Edits to an antibody Fv modelled against the flagellar protein FlgN

The target was the flagellar protein FlgN from Ectobacillus, and the sequence used may represent one domain of it. The site lay on a helical surface that mixed nonpolar, amide and charged side chains. All structures and changes in binding described here were computed, and none was measured.

Target sequence: MYERFISCMKSIGSTYKEITSVGNQVHMLLIEKKVKDMQPLQMQVMKLLEELQQKEAEIASLLPSGSVEEVMLTSSEREYVEALVAEIRREEQNARQVLKRNQYALQLQISITENIVDCISDMHMEQHHNSQLFVNELL

Starting Fv: VH: EVQLVESGGGLVQPGGSLRLSCAASGYSLRYYATNWVRQAPGKGLEWMGWIFEFFSFTIYADSVKGRFTFSLDTSKSTAYLQMNSLRAEDTAVYYCARATAYLYLDYWGQGTLVTVSS VL: DIQMTQSPSSLSASVGDRVTITCKASQNIYSYLAWYQQKPGKAPKALIYSASTLQSGVPYRFSGSGSGTDFTLTISSLQPEDFATYYCQQTLTSPWTFGQGTKVEIK

This is the structural model for those sequences.
Amino acid sequence: MYERFISCMKSIGSTYKEITSVGNQVHMLLIEKKVKDMQPLQMQVMKLLEELQQKEAEIASLLPSGSVEEVMLTSSEREYVEALVAEIRREEQNARQVLKRNQYALQLQISITENIVDCISDMHMEQHHNSQLFVNELL
Amino acid sequence: EVQLVESGGGLVQPGGSLRLSCAASGYSLRYYATNWVRQAPGKGLEWMGWIFEFFSFTIYADSVKGRFTFSLDTSKSTAYLQMNSLRAEDTAVYYCARATAYLYLDYWGQGTLVTVSS
Amino acid sequence: DIQMTQSPSSLSASVGDRVTITCKASQNIYSYLAWYQQKPGKAPKALIYSASTLQSGVPYRFSGSGSGTDFTLTISSLQPEDFATYYCQQTLTSPWTFGQGTKVEIK
């Protein structure tokens, strides 16, 4: 029970770390404008999220009420579990932030391209009033 | 098995409000984006936006921004579409659909009809 | 926004015919393209994602090709159950715009 619980929690933590690592690789590809190479990494993120869902379902089966008190822990085991939970929560937040950043960066790149096209169209109509470029994603 | 079921459609007056539900089963809403897509009678598909709890990310199409709100209740495995200030042009079949990360809409609900008429 | 233009808007074909539908993006979407089939009165169903990857359970007579801005859905031997409207969709960035649709009618 305890060993299975700990092994599963460590696996969840490792999965979040891997999502963060893959997400950072996607970010570098966005910077380098190698969008073609992003898609296999995004598919890898999808697979990692599916694995995470399965592992969290396993934890839920071990903790029907969602409380670590259901695992009869010693004081040292409780301290270890609490530290592990805190680490997992930090890793989850890191993974979420990296993926969110990547989504904004991609959307911004596309929006900038559209604004350039609009400016060219305005110049063709000989309207030399400055059209304000607006990047909706920055708001 | 993955399944999505929309409900809450019906007849509503212009200027009125309506809330649609999308009950999801066979997966967790936390790890997939929920998209809303509508189809006016005899017309094509219109993407309305998506909500993704894991990314903390909600995007609305311009046509519904400010009038429609997406939300989730993950404990009930249900997504919601709140529609306010409804207009005749909002008459459509409304679908919810699951996105596989950045790739496509792999599962769709059956749709629910919203009719906005005096 | 990325515009998606399908052609033709409709076509009629006989059972056994090879059918080709095209989809053009207003800018490079690499391979971030999906194809959907919608039968009258039904929800859409995914056929192809990532431009050329067949969804599980979809008959092998369906195939997708293309990258960049020009994409093609092919039905190698049209069957009576393939009467439907077909939509492409770009999934590179929001909004995830759909094409206008192509209605396929069986003669």
């Amino acid at each position: 029970m305890y060993e299975r619980f700990i092994s599963c929690m460590k696996s969840i933590g490792s999965t979040y770390k891997e999502i963060t690592s893959v997400g950072n690789q996607v970010h570098m590809l966005l910077i380098e404008k190698k969008v073609k190479d992003m898609q296999p990494l995004q598919m890898q993120v999808m697979k990692l999220l599916e694995e995470l869902q399965q592992k969290e379902a396993e934890i839920a089966s071990l903790l029907p009420s969602g409380s670590v008190e259901e695992v009869m822990l010693t004081s040292s085991e409780r301290e270890y579990v609490e530290a592990l939970v805190a680490e997992i929560r930090r890793e989850e937040q890191n993974a979420r932030q990296v993926l969110k950043r990547n989504q904004y960066a991609l959307q911004l790149q596309i929006s900038i391209t559209e604004n350039i096209v609009d400016c060219i169209s305005d110049m063709h109509m000989e309207q030399h009033h400055n059209s304000q470029l607006f990047v909706n994603e920055l708001l | 098995e993955v399944q999505l079921v929309e409900s809450g459609g019906g007849l509503v007056q212009p200027g009125g409000s309506l809330r649609l539900s999308c009950a999801a089963s066979g997966y967790s809403l936390r790890y997939y984006a929920t998209n809303w897509v509508r189809q006016a009678p005899g017309k094509g598909l219109e993407w309305m936006g998506w909500i993704f709890e894991f990314f903390s990310f909600t995007i609305y199409a311009d046509s519904v921004k400010g009038r429609f709100t997406f939300s989730l209740d993950t404990s009930k495995s249900t997504a919601y579409l709140q529609m306010n200030s409804l207009r005749a042009e909002d008459t459509a079949v409304y679908y919810c659909a699951r996105a596989t990360a950045y790739l496509y809409l792999d599962y769709w609900g059956q749709g629910t009809l919203v009719t906005v008429s005096s | 926004d990325i515009q998606m233009t399908q052609s033709p808007s409709s076509l009629s074909a006989s059972v056994g015919d090879r059918v080709t539908i095209t989809c053009k993006a207003s800018q490079n979407i690499y391979s971030y393209l999906a194809w959907y089939q919608q039968k009258p009165g039904k929800a859409p169903k995914a056929l192809i994602y990532s431009a050329s990857t067949l969804q599980s359970g979809v008959p092998y007579r369906f195939s997708g090709s293309g990258s960049g801005t020009d994409f093609t859905l092919t039905i190698s031997s049209l069957q009576p159950e393939d009467f439907a409207t077909y939509y492409c969709q770009q999934t590179l960035t929001s909004p995830w715009t759909f094409g206008q649709g192509t209605k396929v009618e069986i003669k």

Residues are numbered sequentially along each chain. The prefixes H: and L: mark the binder's heavy and light chains, and residues without a prefix belong to the target. Each variant was built on the running best, initially the starting Fv.

H:Y32G removed a CDR-H1 tyrosine that hydrogen-bonded to Glu50. Versus the running best, the variant was predicted to bind about equally well, and it was not kept. Glycine made no stable contact, suggesting that the bond to Glu50 contributed little.

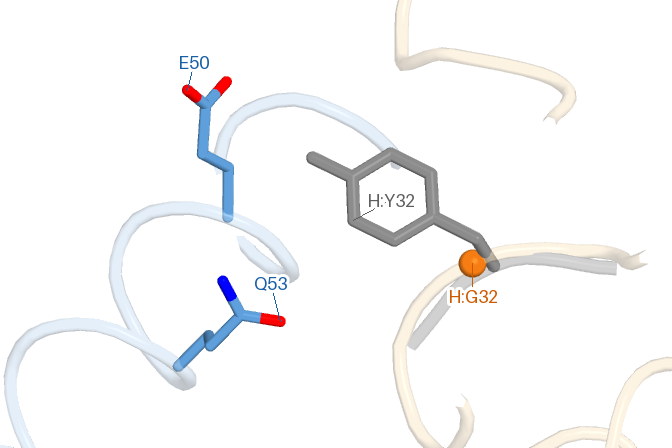
H:Y32G beside Glu50 and Gln53, with the old side chain in gray, the new in orange and target residues in blue, as in all close-ups. Each close-up shows one of several predicted models, with close polar atoms joined by dashes; the discussion ignores those that don't recur across predictions.

H:F57D replaced a CDR-H2 ring that lay against Lys100, Gln103 and Tyr104. With this edit, the modelled association seemed to improve, and the variant became the running best. The aspartate found no steady partner, but H:Tyr31 gained a hydrogen bond to Tyr16, and L:Asp1 no longer had its charge close to that of Glu114. The local contacts did not explain the gain.

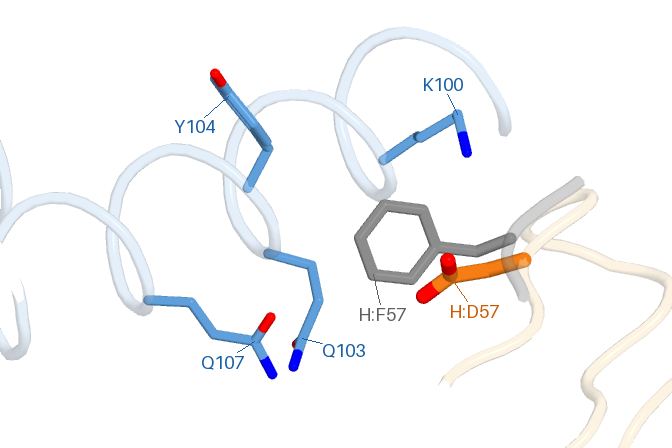
H:F57D with Lys100, Gln103, Tyr104 and Gln107.

L:T93V changed a CDR-L3 threonine that rested on Ile110. Engineered into the running best, it tightened predicted binding and was carried forward. Valine touched Leu106 and Gln107 as well as Ile110, and the L:Ser94 backbone gained a hydrogen bond to Gln107. Exchanging a hydroxyl for a methyl group probably suited this largely nonpolar patch.

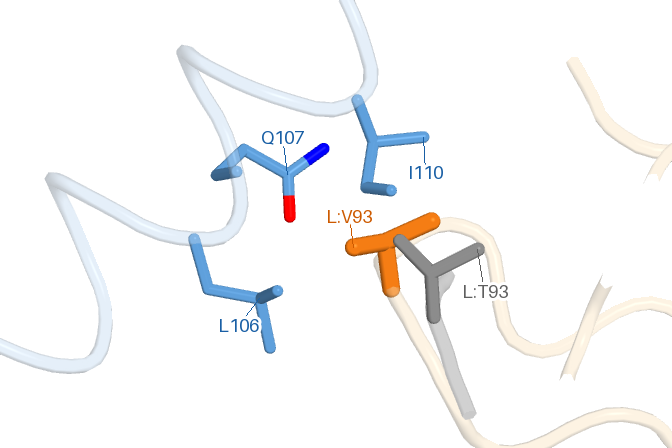
L:T93V with Leu106, Gln107 and Ile110.

H:Y32N returned to the tyrosine bonded to Glu50. The computed verdict was reduced binding, and the tyrosine stayed. Asparagine hydrogen-bonded to Gln53 instead. Glycine had given up the Glu50 bond without penalty, so that loss alone seemed an unlikely cause.

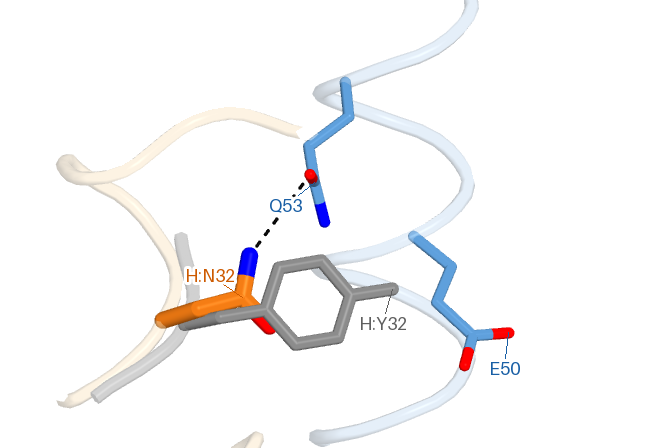
H:Y32N with Glu50 and Gln53.

The next variant was H:T100E+H:Y102W+L:Y32E+L:V93T. In CDR-H3, H:Thr100 lay on Met46 and H:Tyr102 had no steady contact by this stage. L:Tyr32 packed against and hydrogen-bonded to Gln39 and Gln42, while L:Val93 covered the Ile110 patch. Against the running best, the variant lost heavily on predicted affinity and was discarded. It could not be placed reliably on the target. Undoing the valine probably cost something, and a charge beside Met46 or the loss of the light-chain ring may have added to it.

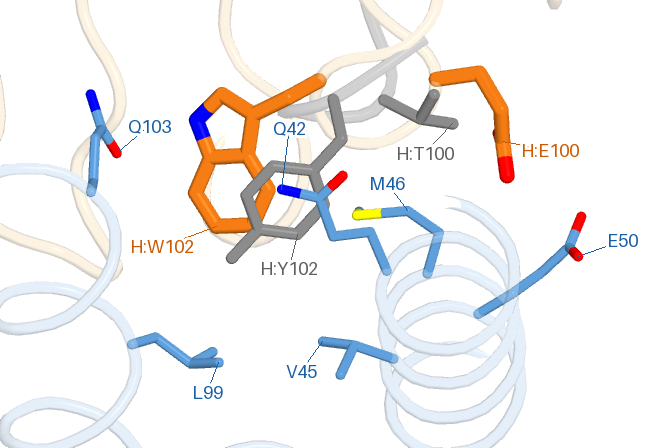
H:Y102W and H:T100E laid onto the earlier design's pose, near Gln42, Val45, Met46, Glu50, Leu99 and Gln103.

H:F55L+H:D57M+H:A101Y+H:Y102L altered CDR-H2 and CDR-H3 together. H:Phe55 had touched Leu99 and made a backbone hydrogen bond to Lys100, H:Asp57 had by now bonded to Gln103, H:Ala101 had touched Met46, and H:Tyr102 had lacked a steady partner. The variant was predicted to bind better than the running best and replaced it. H:Tyr101 spread across Gln42, Val45, Met46, Leu49 and Leu99, and H:Met57 restored packing on Lys100, Gln103 and Tyr104. H:Leu55 stayed on Leu99, and H:Leu102 met Gln103. Greater burial of nonpolar surface was a plausible cause, although no single edit could be credited.

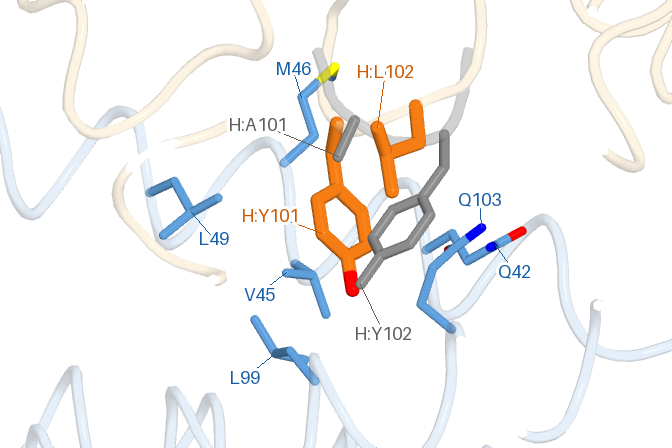
H:A101Y and H:Y102L with Gln42, Val45, Met46, Leu49, Leu99 and Gln103.

H:Y31F+H:M57W+H:Y101V+L:S50N changed the new methionine and tyrosine along with two original residues. H:Tyr31 lay along Leu49, Leu52, Gln53 and Glu56 and hydrogen-bonded to the last, while L:Ser50 in CDR-L2 bonded to Gln39. With these edits, the modelled association seemed to deteriorate, and none was kept. H:Trp57 and L:Asn50 retained the earlier contacts, but H:Phe31 lost the Glu56 bond and H:Val101 only grazed Met46 and Leu49. Either loss could have contributed.

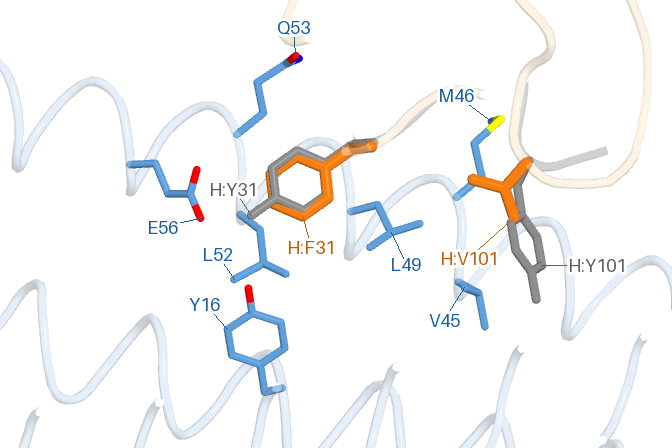
H:Y31F and H:Y101V with Tyr16, Val45, Met46, Leu49, Leu52, Gln53 and Glu56.

H:Y101F removed only the hydroxyl from the ring covering the patch around Met46. The edit roughly preserved predicted binding, leaving the running best unchanged. Phenylalanine touched the same residues, implying that the ring mattered more than its hydroxyl.

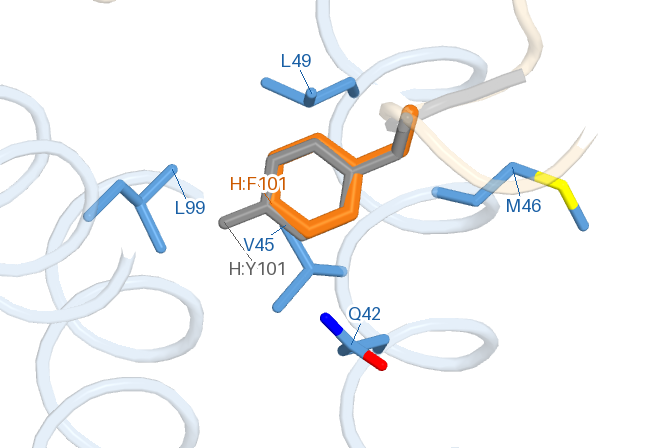
H:Y101F with Gln42, Val45, Met46, Leu49 and Leu99.

In H:R30E+H:Y32H+H:L55Y+L:Y30V, the outgoing H:Arg30 formed a salt bridge with Glu92 while sitting near the like charge of Arg96. H:Tyr32 now only brushed Glu50 and Gln53, H:Leu55 lay on Leu99, and L:Tyr30 in CDR-L1 covered Val35 and Lys36. The computed verdict was greatly reduced binding, and the variant was dropped. No dependable pose emerged, so repulsion from Glu92 and lost packing on Val35 and Lys36 remained only possible causes.

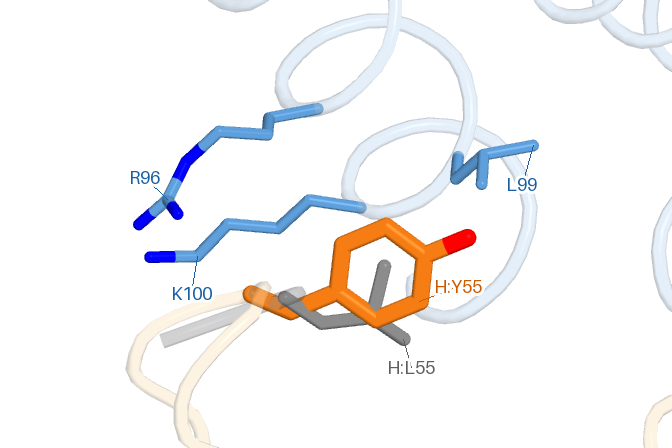
H:L55Y laid onto the earlier design's pose, near Arg96, Leu99 and Lys100.

H:Y27H+H:Y32H+H:M57I+H:Y101F replaced two CDR-H1 tyrosines in marginal contact near Gln53, the methionine by Tyr104 and the ring over Met46. Against the running best, the variant roughly tied on predicted affinity and was not adopted. Each new side chain reproduced its predecessor's contacts, although L:Ser94 lost a hydrogen bond to Gln107. The tolerance of H:His32 here made it a less likely cause of the preceding loss.

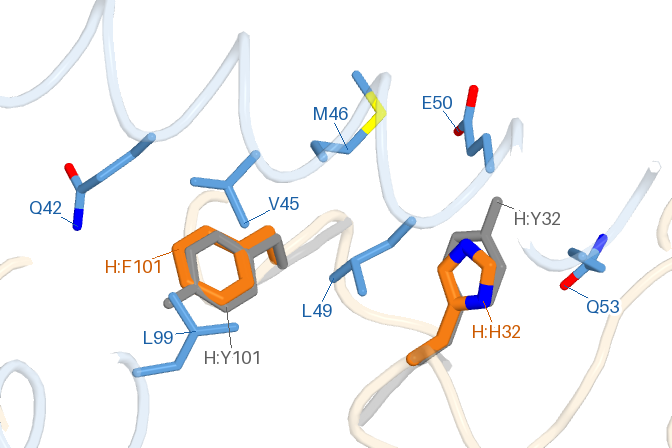
H:Y101F and H:Y32H with Gln42, Val45, Met46, Leu49, Glu50, Gln53 and Leu99.

H:S28T added a methyl group to a CDR-H1 serine that touched Gln53 and bonded to it through the backbone. The variant was expected to bind about as well as the running best, which stood. Threonine kept both interactions, consistent with a bond that did not depend on the side chain.

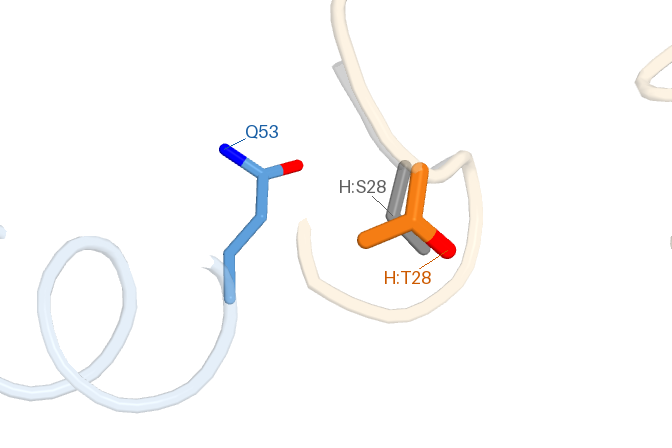
H:S28T with Gln53.

H:A33Y+H:T100S+L:S50Y+L:S94T came next. H:Ala33 in CDR-H1 had no steady contact, H:Thr100 lay on Met46, L:Ser50 bonded to Gln39, and L:Ser94 bonded to Gln107 through backbone and side chain. With these edits, the modelled association seemed to improve, and all were carried forward. H:Tyr33 reached Gln103 with a hydrogen bond and L:Tyr50 packed on Gln39, while H:Ser100 and L:Thr94 kept the old contacts. Nearby, H:Trp50 settled on Gln103, H:Leu102 shifted from Gln103 to Met43, and H:Tyr101 left Leu99. The added rings may have filled out the interface, but their effects were not isolated.

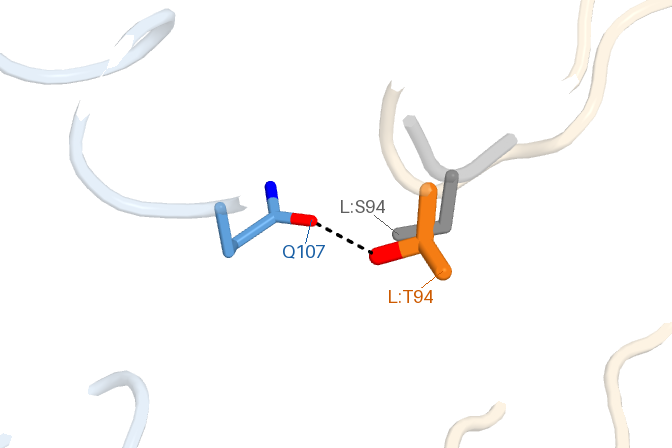
L:S94T with Gln107.

H:T58Q changed a CDR-H2 residue with no stable target contact. Engineered into the running best, it left predicted binding about the same and was not retained. Glutamine also found no partner, so the position appeared peripheral.

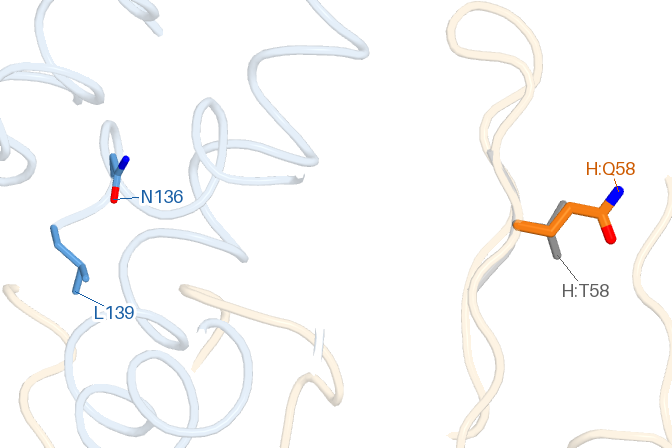
H:T58Q with Asn136 and Leu139.

H:F54I replaced a CDR-H2 ring nestled among Tyr16, Leu49, Glu92, Ala95, Arg96 and Leu99. The computed verdict was essentially unchanged binding, and phenylalanine stayed. Isoleucine kept only the Leu49 contact and the backbone bond to Arg96, and H:Tyr33 lost its bond to Gln103. New packing by H:Ser56 on Arg96 and H:Tyr101 on Leu49 may have compensated, but the contacts did not fully account for the result.

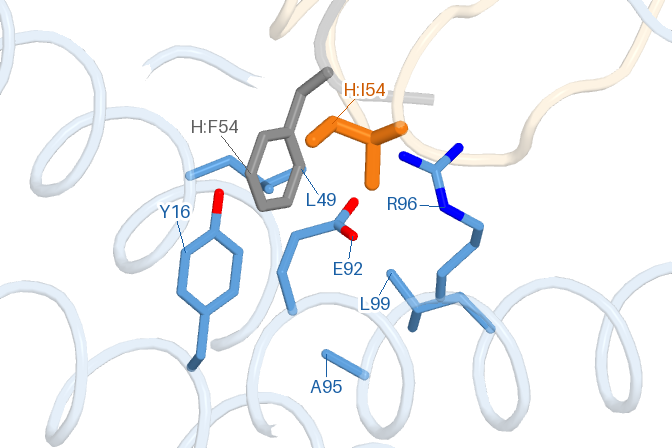
H:F54I with Tyr16, Leu49, Glu92, Ala95, Arg96 and Leu99.

H:L55V shortened the side chain resting on Leu99. The variant approximately tied with the running best on predicted affinity and was set aside. Valine touched both Leu99 and Lys100, although H:Ser56 lost a hydrogen bond to Arg96. A smaller nonpolar residue seemed sufficient here.

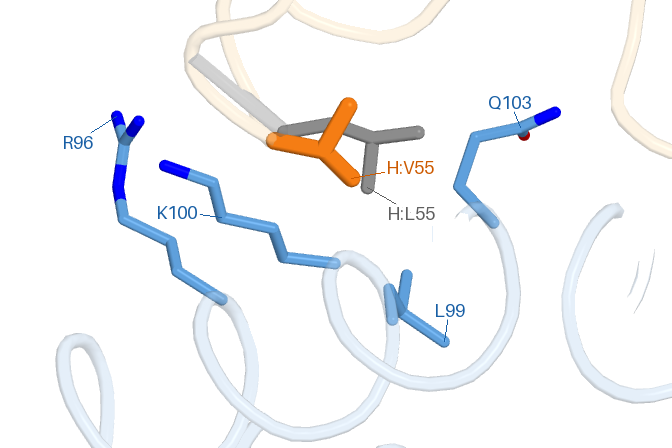
H:L55V with Arg96, Leu99, Lys100 and Gln103.

In H:W50E+H:L102F+L:Q27E+L:T94M, the outgoing H:Trp50 lay on Gln103 and H:Leu102 on Met43 and Met46, while L:Gln27 skimmed Ile110 and Glu114 and L:Thr94 bonded to Gln107. Versus the running best, the variant was predicted to bind far worse and was rejected. Its position on the target was uncertain. Exchanging a large ring for a charge, placing an acid near Glu114 and removing the hydroxyl at Gln107 were all possible causes.

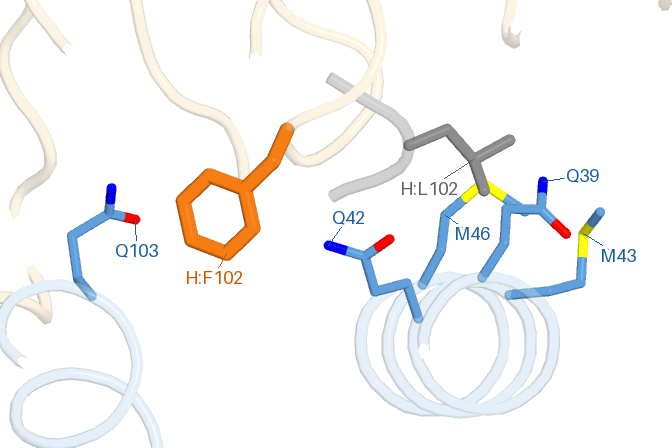
H:L102F laid onto the earlier design's pose, near Gln39, Gln42, Met43, Met46 and Gln103.

H:Y27I+H:Y31R+H:E53Q+L:Y32H altered the slight contact of H:Tyr27 with Gln53, the H:Tyr31 ring between Leu49 and Glu56, the backbone-bonded H:Glu53 at Arg96, and L:Tyr32, now on Met38 and Gln42. With these edits, the modelled association seemed to deteriorate, and the running best stood. H:Arg31 formed a salt bridge with Glu56, bonded to Tyr16 and still touched Leu52, but it left Leu49 and Gln53. H:Gln53 and L:His32 kept only faint contacts, and H:Ile27 had no steady one. The new salt bridge apparently did not offset the combined losses.

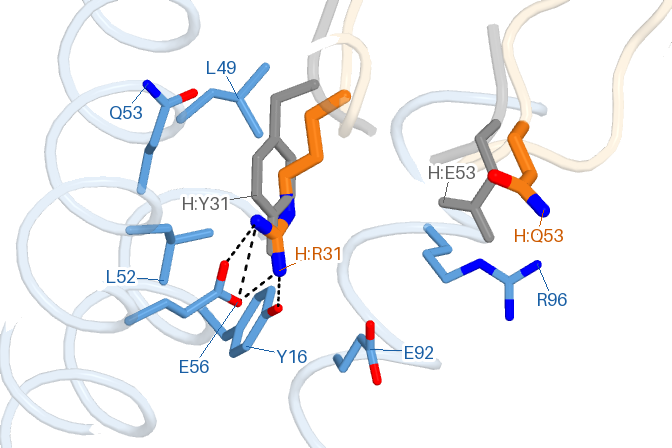
H:Y31R and H:E53Q with Tyr16, Leu49, Leu52, Gln53, Glu56, Glu92 and Arg96.

The best design overall carried H:A33Y+H:F55L+H:F57M+H:T100S+H:A101Y+H:Y102L+L:S50Y+L:T93V+L:S94T. It was predicted to bind far better than the starting Fv, with a confidently modelled interface.

Final Fv: VH: EVQLVESGGGLVQPGGSLRLSCAASGYSLRYYYTNWVRQAPGKGLEWMGWIFEFLSMTIYADSVKGRFTFSLDTSKSTAYLQMNSLRAEDTAVYYCARASYLLYLDYWGQGTLVTVSS VL: DIQMTQSPSSLSASVGDRVTITCKASQNIYSYLAWYQQKPGKAPKALIYYASTLQSGVPYRFSGSGSGTDFTLTISSLQPEDFATYYCQQTLVTPWTFGQGTKVEIK

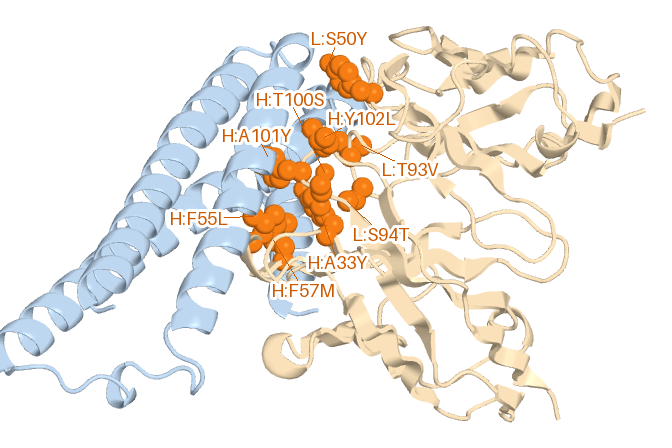
The final complex, with the target in pale blue, the binder in pale orange and side chains that differ from the start as orange spheres.

Taken together, the predictions favored nonpolar cover of the helices, bordered by hydrogen bonds to glutamines. They supported an aromatic ring at H:101 over Val45 and Met46, and valine over threonine at L:93 against Ile110. Evidence from combined edits also favored tyrosine at H:31 along Leu49 to Glu56 and at L:32 on Gln42, H:Tyr33 and H:Trp50 at Gln103, L:Tyr50 on Gln39, leucine at H:102 on Met43 and Met46, and a small hydroxyl residue at L:94 for Gln107. H:54 and H:55, near Leu49 and Leu99, accepted smaller nonpolar side chains, while H:28, H:57 and H:58 tolerated substitution.

The predictions argued against asparagine at H:32 and, less directly, against shrinking H:101 or replacing the tyrosines at H:31 and L:32. Every variant that lost a reliable pose had introduced glutamate at a contacting position among other edits, although aspartate at H:57 showed that an acid was not disfavored everywhere.